Researcher: The surface our binder covers is a mostly helical patch of an HPt domain-containing protein from Spirochaetota, where aromatic and aliphatic side chains lie among polar and charged ones. The binder is a 72-residue minibinder.

The target sequence is: MEELNIFDYDKLLENYYNEEKIINEVLMIFTNTVRSQLEELKVIMASEPIDIGKIRFIAHSIKGSAHNLTCMKLGDIAFDVQKACDEENTELIKQLLTVILPVFKETYEKIQRYLSI

The starting binder is: QSEEEIIDKIVELVLEEEEEDEDYDEDEITEEIIEMIKEFAERNNLDLEKLVKIIRIVIKKIKKRKKKRKKQ

Modelled complex:
């Protein structure tokens, strides 16, 4: 289902041996870290010269963490950013960063359904 | 220090904490695991992907050790 491509909590629980409280802590760390990483990407894109290598490093990190936490749509967009960096395609990188932000928001909102206040 | 050695140390510390506290609070152990792994990540400059993977491995080893203790 398309919604599970955004975030699949049941699969995540299985991957973490049904340790729900630990997963919820990991998810909090993940969302806070990715939010900071996306803000950092905005700053890098506004700099001169643009450090494409640093963008690639951050995108790789988002991809890996998102995929490991069943956030496949977010991870796939981050992978596209990584590929655009490999091509040194600054225009595509900028376009992809406008796409990754709403995908992260969607991912964040689904995760928040499982996190208690 | 290798990732394996750190992981084993964290597992041992968690299991020791549970053994000493008969009124075991799962939330406290969870926070301790996360804190130890965060300190490991900072010390070794690990990215988030490695942090997430290490947490999964630590949980697996803890559950394996608890299952072994119950069979005795």
């Amino acid at each position: 289902m398309e919604e599970l491509n955004i975030f699949d909590y049941d699969k995540l629980l299985e991957n973490y041996y049904n340790e729900e409280k630990i997963i919820n802590e990991v998810l909090m760390i993940f969302t806070n870290t990715v939010r900071s990483q996306l803000e950092e990407l905005k700053v890098i894109m506004a700099s001169e010269p643009i450090d494409i290598g640093k963008i690639r490093f951050i995108a790789h990190s988002i991809k890996g963490s998102a995929h490991n936490l069943t956030c496949m749509k977010l991870g796939d967009i981050a992978f596209d950013v990584q590929k655009a960096c490999d091509e040194e395609n600054t225009e595509l990188i900028k376009q992809l960063l406008t796409v990754i932000l709403p995908v992260f928001k969607e991912t964040y909102e689904k995760i928040q359904r499982y996190l208690s206040i | 220090q290798s990732e394996e050695e750190i992981i084993d140390k964290i597992v041992e510390l968690v299991l020791e904490e549970e053994e000493e506290d008969e009124d075991y609070d799962e939330d406290e152990i969870t926070e301790e695991i996360i804190e130890m792994i965060k300190e490991f990540a900072e010390r070794n400059n690990l990215d988030l992907e490695k942090l997430v993977k290490i947490i999964r491995i630590v949980i697996k080893k803890i559950k394996k050790r608890k299952k072994k203790r119950k069979k005795q």

How do they meet?

Modeller: The binder's second and third helices lie against that patch. All structures here, and all verdicts on whether a swap strengthens, weakens or maintains binding, come from computation rather than measurement. Each round is compared with the parent sequence, the best design so far.

Researcher: Take L48D. Leu48, on the binder's third helix, rests against the target's Phe30, Thr33 and Ser65.

Modeller: Predicted affinity is far lower, and no reliable bound arrangement emerges. Burying a charge beside an aromatic ring is probably costly.

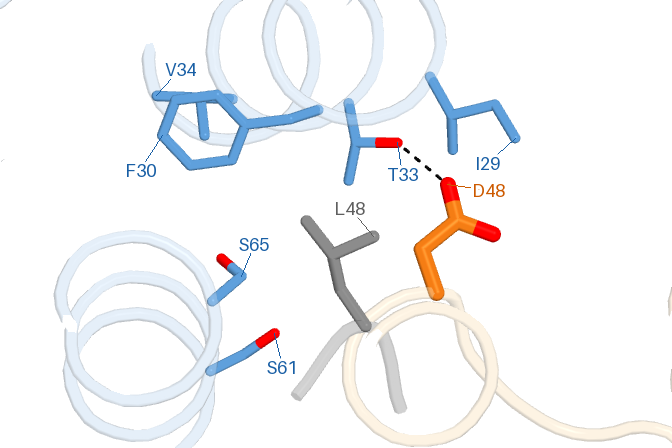
L48D near target Phe30, Thr33 and Ser65, with the old side chain gray, the new one orange and target residues blue. Here and below, any dashes link polar atoms that lie close in one sampled model; a bond that most other predictions lack is treated as absent in the text.

Researcher: What if L48D comes with I34L and A41Q? On the second helix, Ile34 touches target Ile22 and Glu25, while Ala41 has no lasting contact.

Modeller: That is far inferior by the score, again without a dependable pose. L48D alone does similar damage, so we learn little about its companions.

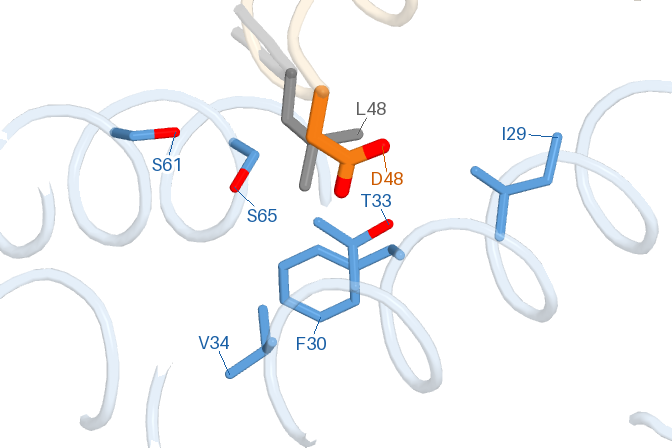
L48D beside target Ile29, Phe30, Thr33 and Ser65.

Researcher: And I34K, K53R and I55Q? Ile34 meets target Ile22 and Glu25. On the third helix, Lys53 meets target Asn68, and Ile55 meets target Tyr16 and Val26.

Modeller: Predicted affinity is much lower, and the binder cannot be placed with confidence. Losing two hydrophobic isoleucines is a plausible cause, though no swap is isolated.

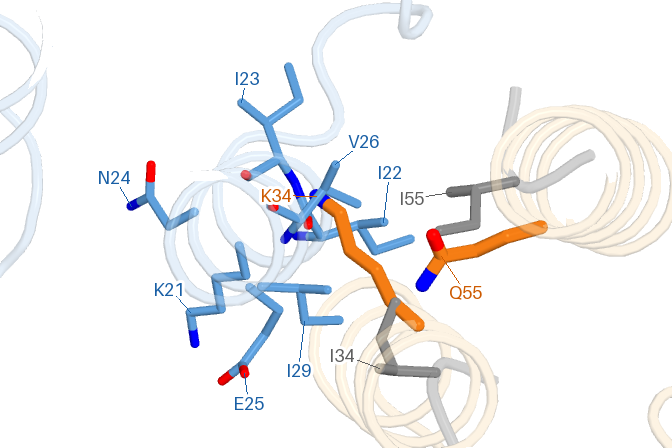
I34K and I55Q laid onto the parent's pose, near target Ile22, Glu25 and Val26.

Researcher: How about E26R? The binder's Glu26, on the second helix, sits near the similarly charged target Glu19.

Modeller: The score is essentially unchanged, so the starting design remains the parent sequence. Arg26 forms a salt bridge with target Glu19, while binder Arg56 loses touch with target Asn15. Water may screen this charge pair enough that it adds little.

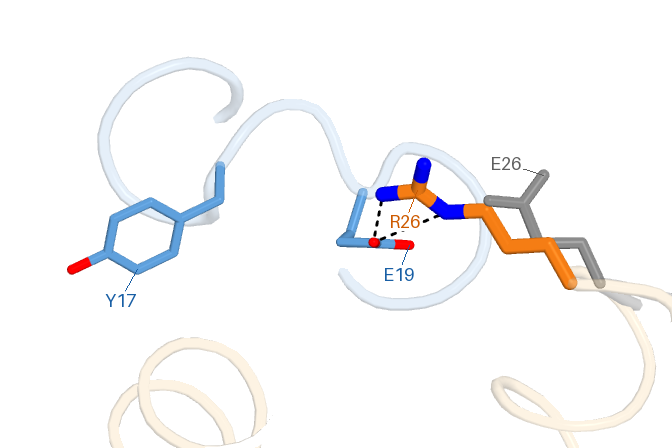
E26R near target Tyr17 and Glu19, with the old binder laid onto the new pose.

Researcher: What does V52F do? Val52, on the third helix, touches target Leu69 and makes a backbone hydrogen bond to target Tyr16.

Modeller: Predicted affinity is higher, and this becomes the parent sequence. Phe52 keeps both contacts and also reaches target Val26 and Phe30, although binder Lys53 slips away from target Asn68. The ring likely fills hydrophobic space that valine leaves empty.

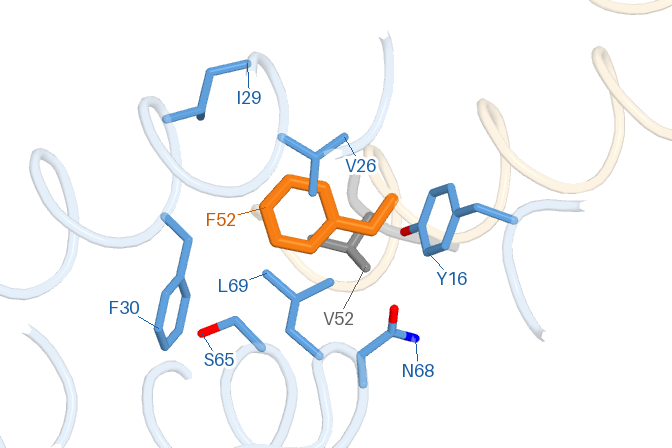
V52F among target Tyr16, Val26, Phe30 and Leu69.

Researcher: Consider E26R, R56Q and I59L. Glu26 now has no steady partner. On the third helix, Arg56 lies against target Asn15 and Tyr16 and hydrogen-bonds to target Asn68, while Ile59 touches target Tyr17, Glu19 and Ile22.

Modeller: The trio is superior by the score and is carried forward. Arg26 pairs with target Glu19, Gln56 keeps target Tyr16 and the Asn68 bond, and Leu59 adds target Tyr16 to the isoleucine's contacts. A closer fit around that tyrosine may help, but the credit cannot be divided.

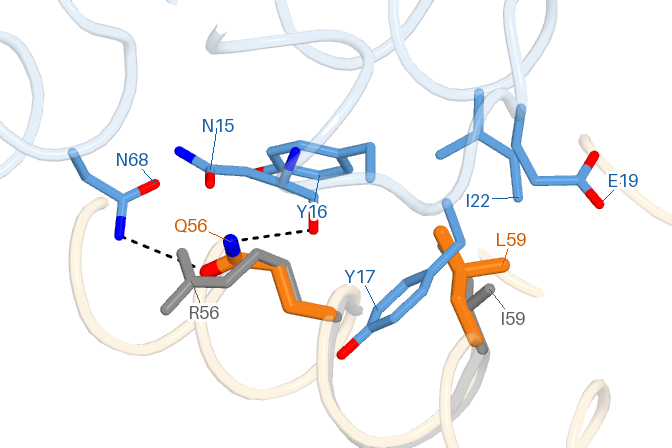
I59L and R56Q beside target Tyr16, Tyr17, Ile22 and Asn68.

Researcher: What about I7V, on the first helix, where Ile7 has no regular target contact?

Modeller: Predicted affinity holds level, and the swap is not kept. Val7 also lies away from the target, which presumably explains it.

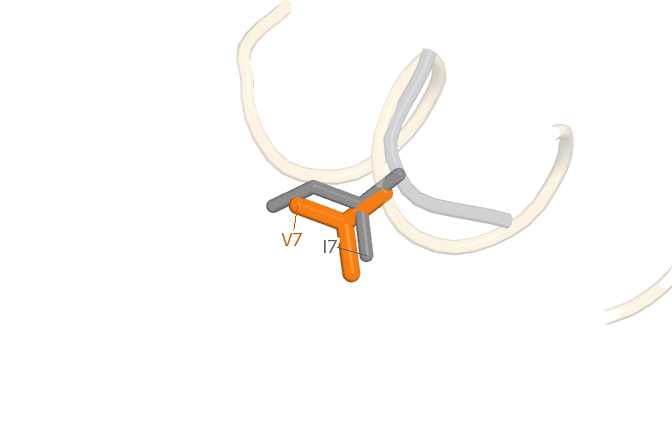
I7V, with no target residue near enough to draw.

Researcher: And K60M? Lys60, on the third helix, leans on target Tyr17.

Modeller: It scores about the same, so lysine stays. Met60 touches the same tyrosine, suggesting that either long side chain can supply this contact.

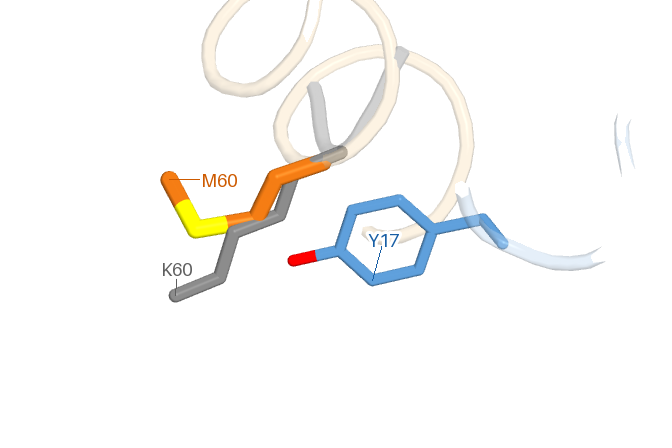
K60M next to target Tyr17.

Researcher: How does L48K fare, with Leu48 still against target Phe30, Thr33 and Ser65?

Modeller: It is far inferior by the score and has no trustworthy pose. Both charges fare badly here, which points to a need for nonpolar packing.

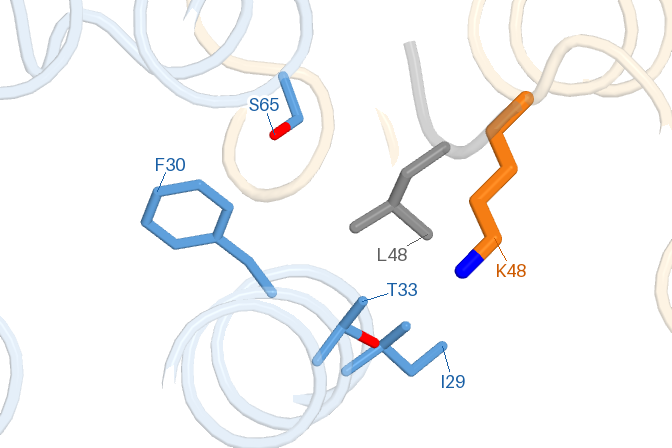
L48K laid onto the parent's pose, near target Ile29, Phe30, Thr33 and Ser65.

Researcher: Suppose K38E, L48N and Q56I come together. Lys38, on the second helix, only grazes target Ile29. Leu48 has those same three partners, and Gln56 engages target Tyr16 and Asn68.

Modeller: Predicted affinity is far lower, with the binder's placement uncertain. A polar residue replacing Leu48 fits the earlier pattern, but Ile56 also lacks a side chain that can hydrogen-bond, so the cause may be shared.

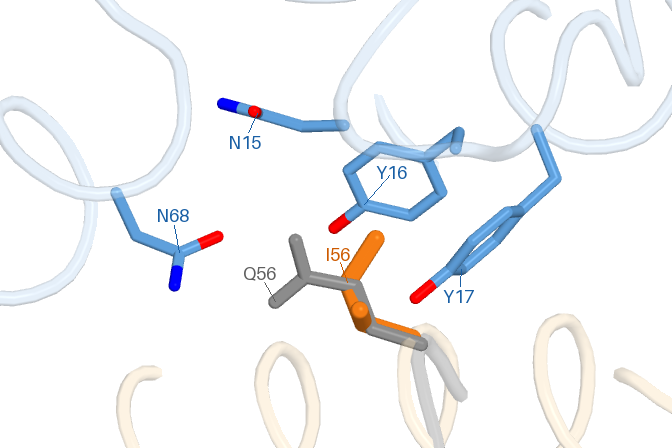
Q56I laid onto the parent's pose, near target Tyr16 and Asn68.

Researcher: What of D27F with L59D? Asp27, on the second helix, forms a salt bridge with target Lys21. Leu59 sits among target Tyr16, Tyr17, Glu19 and Ile22.

Modeller: By the score the pair is greatly inferior, and no convincing complex is predicted. Phe27 cannot form the bridge, and Asp59 would bring negative charge near target Glu19 while giving up hydrophobic packing. Either could be responsible.

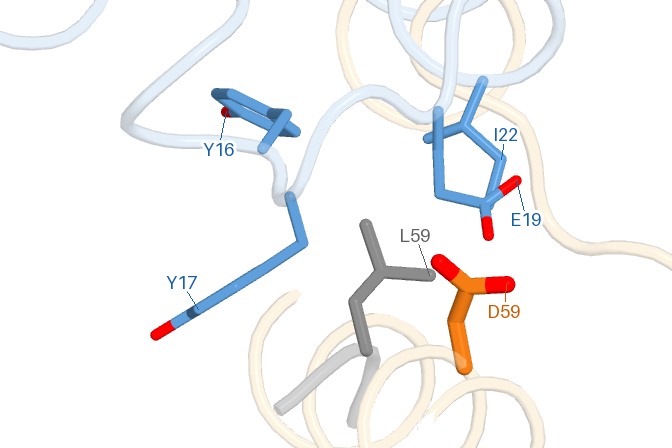
L59D laid onto the parent's pose, among target Tyr16, Tyr17, Glu19 and Ile22.

Researcher: And D27E with Q56Y? Asp27 pairs with target Lys21, while Gln56 touches target Tyr16 and hydrogen-bonds to target Asn68.

Modeller: Predicted affinity is much lower. Glu27 preserves the salt bridge, and Tyr56 spreads over target Asn15, Tyr16 and Tyr17 but loses the Asn68 bond. That loss or the ring's bulk may matter. Yet binder Lys38 and Phe52 gain interactions, so the contacts do not fully explain the drop.

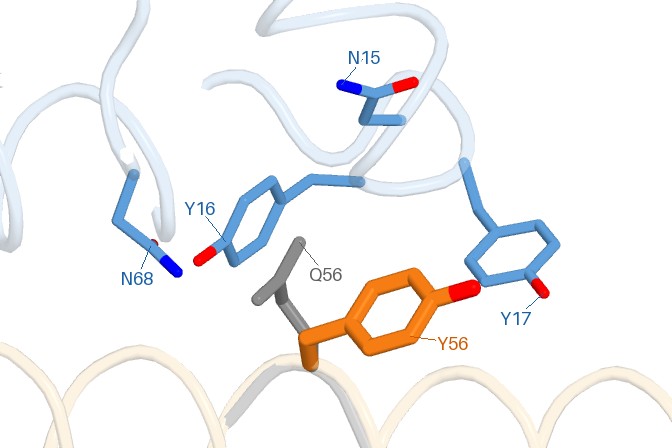
Q56Y beside target Asn15, Tyr16, Tyr17 and Asn68.

Researcher: What happens with T30A and E31D on the second helix? Thr30 touches target Lys21 and Ile22, and Glu31 currently has no persistent contact.

Modeller: This variant is superior by the score and becomes the parent sequence. Ala30 keeps both partners, binder Ile33 reaches target Ile22, and binder Lys38 and Leu48 settle against target Ile29. Smaller side chains may let the helix sit closer, despite Asp31 approaching the like charge of target Glu25. Neither swap is tested alone.

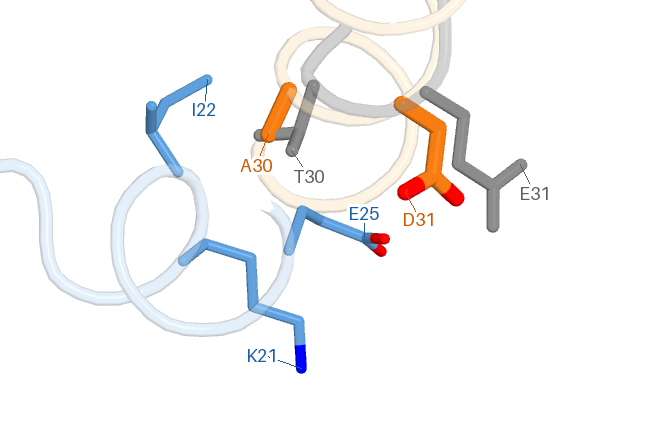
T30A and E31D near target Lys21, Ile22 and Glu25.

Researcher: How about E39K, K53S and K68E? Binder Lys53 just brushes target Asn68. The binder's Glu39 and Lys68, on the second and third helices, have no stable target partners.

Modeller: Predicted affinity is much the same, and none is kept. Ser53 hydrogen-bonds to target Asn68 and binder Gln56 to target Tyr16, while binder Ile33 loses target Ile22. The new bonds may merely replace bonds to water.

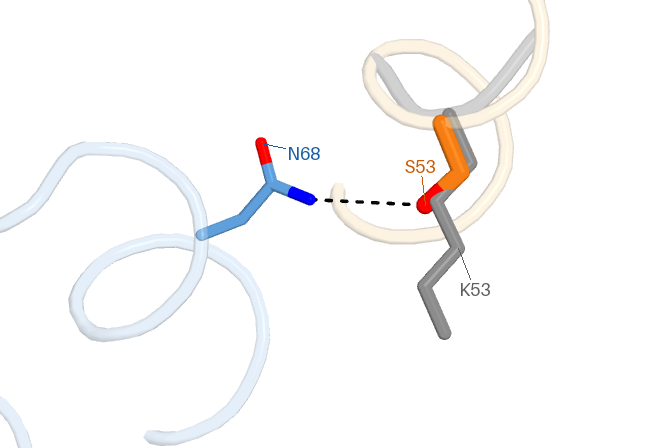
K53S next to target Asn68.

Researcher: And L48D with K50T? Leu48 now contacts target Ile29, Phe30, Thr33 and Ser65. Lys50, on the same helix, has no steady contact.

Modeller: The result is far inferior by the score. Asp48 makes only a hydrogen bond to target Thr33, Thr50 stays uninvolved, and binder Phe52 loses a contact with target Asn68. A new salt bridge from binder Asp31 to target Lys21 apparently cannot repay the lost packing.

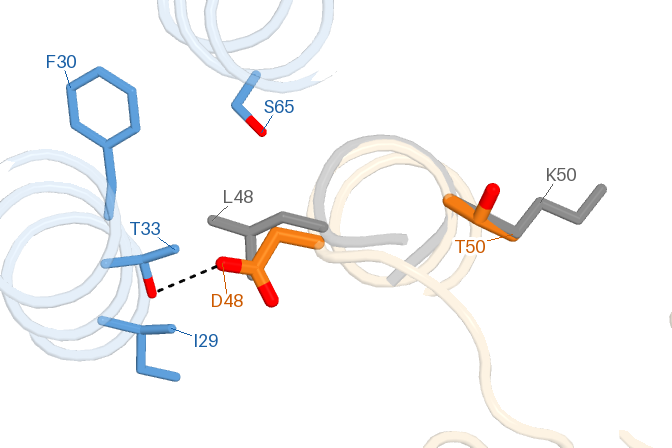
L48D and K50T with target Ile29, Phe30, Thr33 and Ser65.

Researcher: What does L59F do, given that Leu59 touches target Tyr16, Tyr17, Glu19 and Ile22?

Modeller: Predicted affinity is lower, so leucine stays. Phe59 keeps target Glu19 and Ile22 but loses both tyrosines. Elsewhere on the binder, Phe52 and Lys63 gain contacts while Ala30, Ile33 and Leu48 lose some. The ring seems too bulky and may shift the binder.

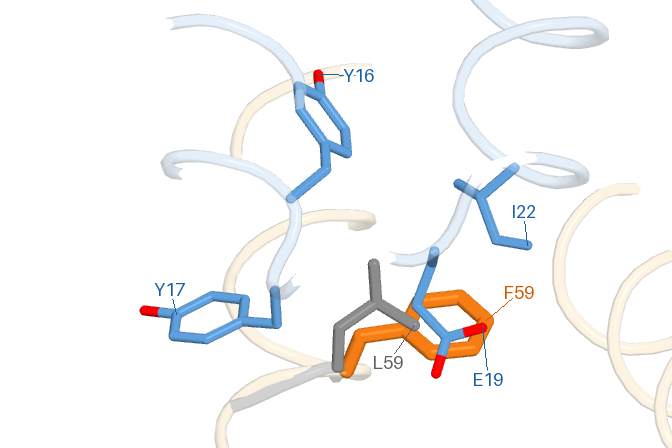
L59F among target Tyr16, Tyr17, Glu19 and Ile22.

Researcher: And N45H? Asn45 lies in a binder loop with no consistent target contact.

Modeller: The score hardly moves, and the parent sequence stands. His45 is probably too far from the target to matter.

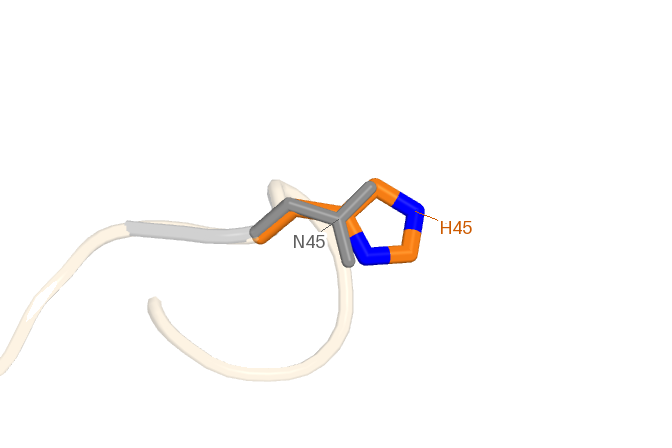
N45H, with no target residue close enough to show.

Researcher: Which design is best overall?

Modeller: The one carrying E26R, T30A, E31D, V52F, R56Q and I59L. Its predicted affinity is far higher than the starting design's, and its interface is modelled with confidence.

Its sequence is: QSEEEIIDKIVELVLEEEEEDEDYDRDEIADEIIEMIKEFAERNNLDLEKLFKIIQIVLKKIKKRKKKRKKQ

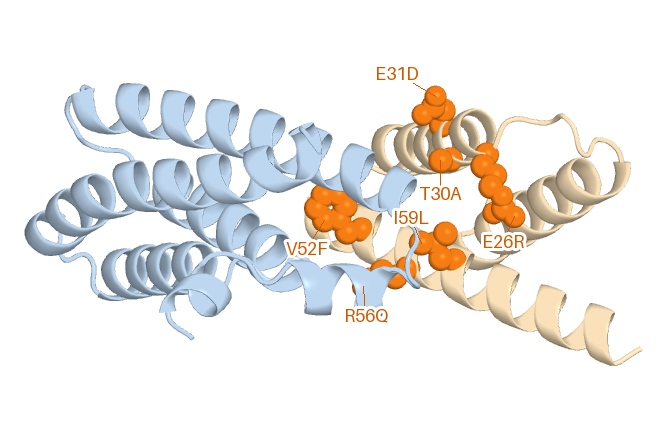
The whole final complex, with the target pale blue, the binder pale orange and side chains that differ from the start as orange spheres.

Researcher: So what does this target want from a binder?

Modeller: The predictions favor a hydrophobic face on the third helix, sized to each site. Leu48 covers target Ile29 and Phe30, an aromatic Phe52 reaches target Val26, Phe30 and Leu69, and Leu59 fits against target Tyr16, Tyr17 and Ile22. Binder Ile34 and Ile55 probably support this packing, though neither is changed alone.

With less certainty, the predictions also favor Gln56 bonding to target Asn68, a small residue at binder position 30, and Asp27 near target Lys21. They argue against charge at binder position 48 and a bulky ring at 59. From combined swaps, they also caution against asparagine at 48, aspartate at 59, and tyrosine or isoleucine at 56. Extra salt bridges and hydrogen bonds bring little predicted gain by themselves, so the hydrophobic fit comes first.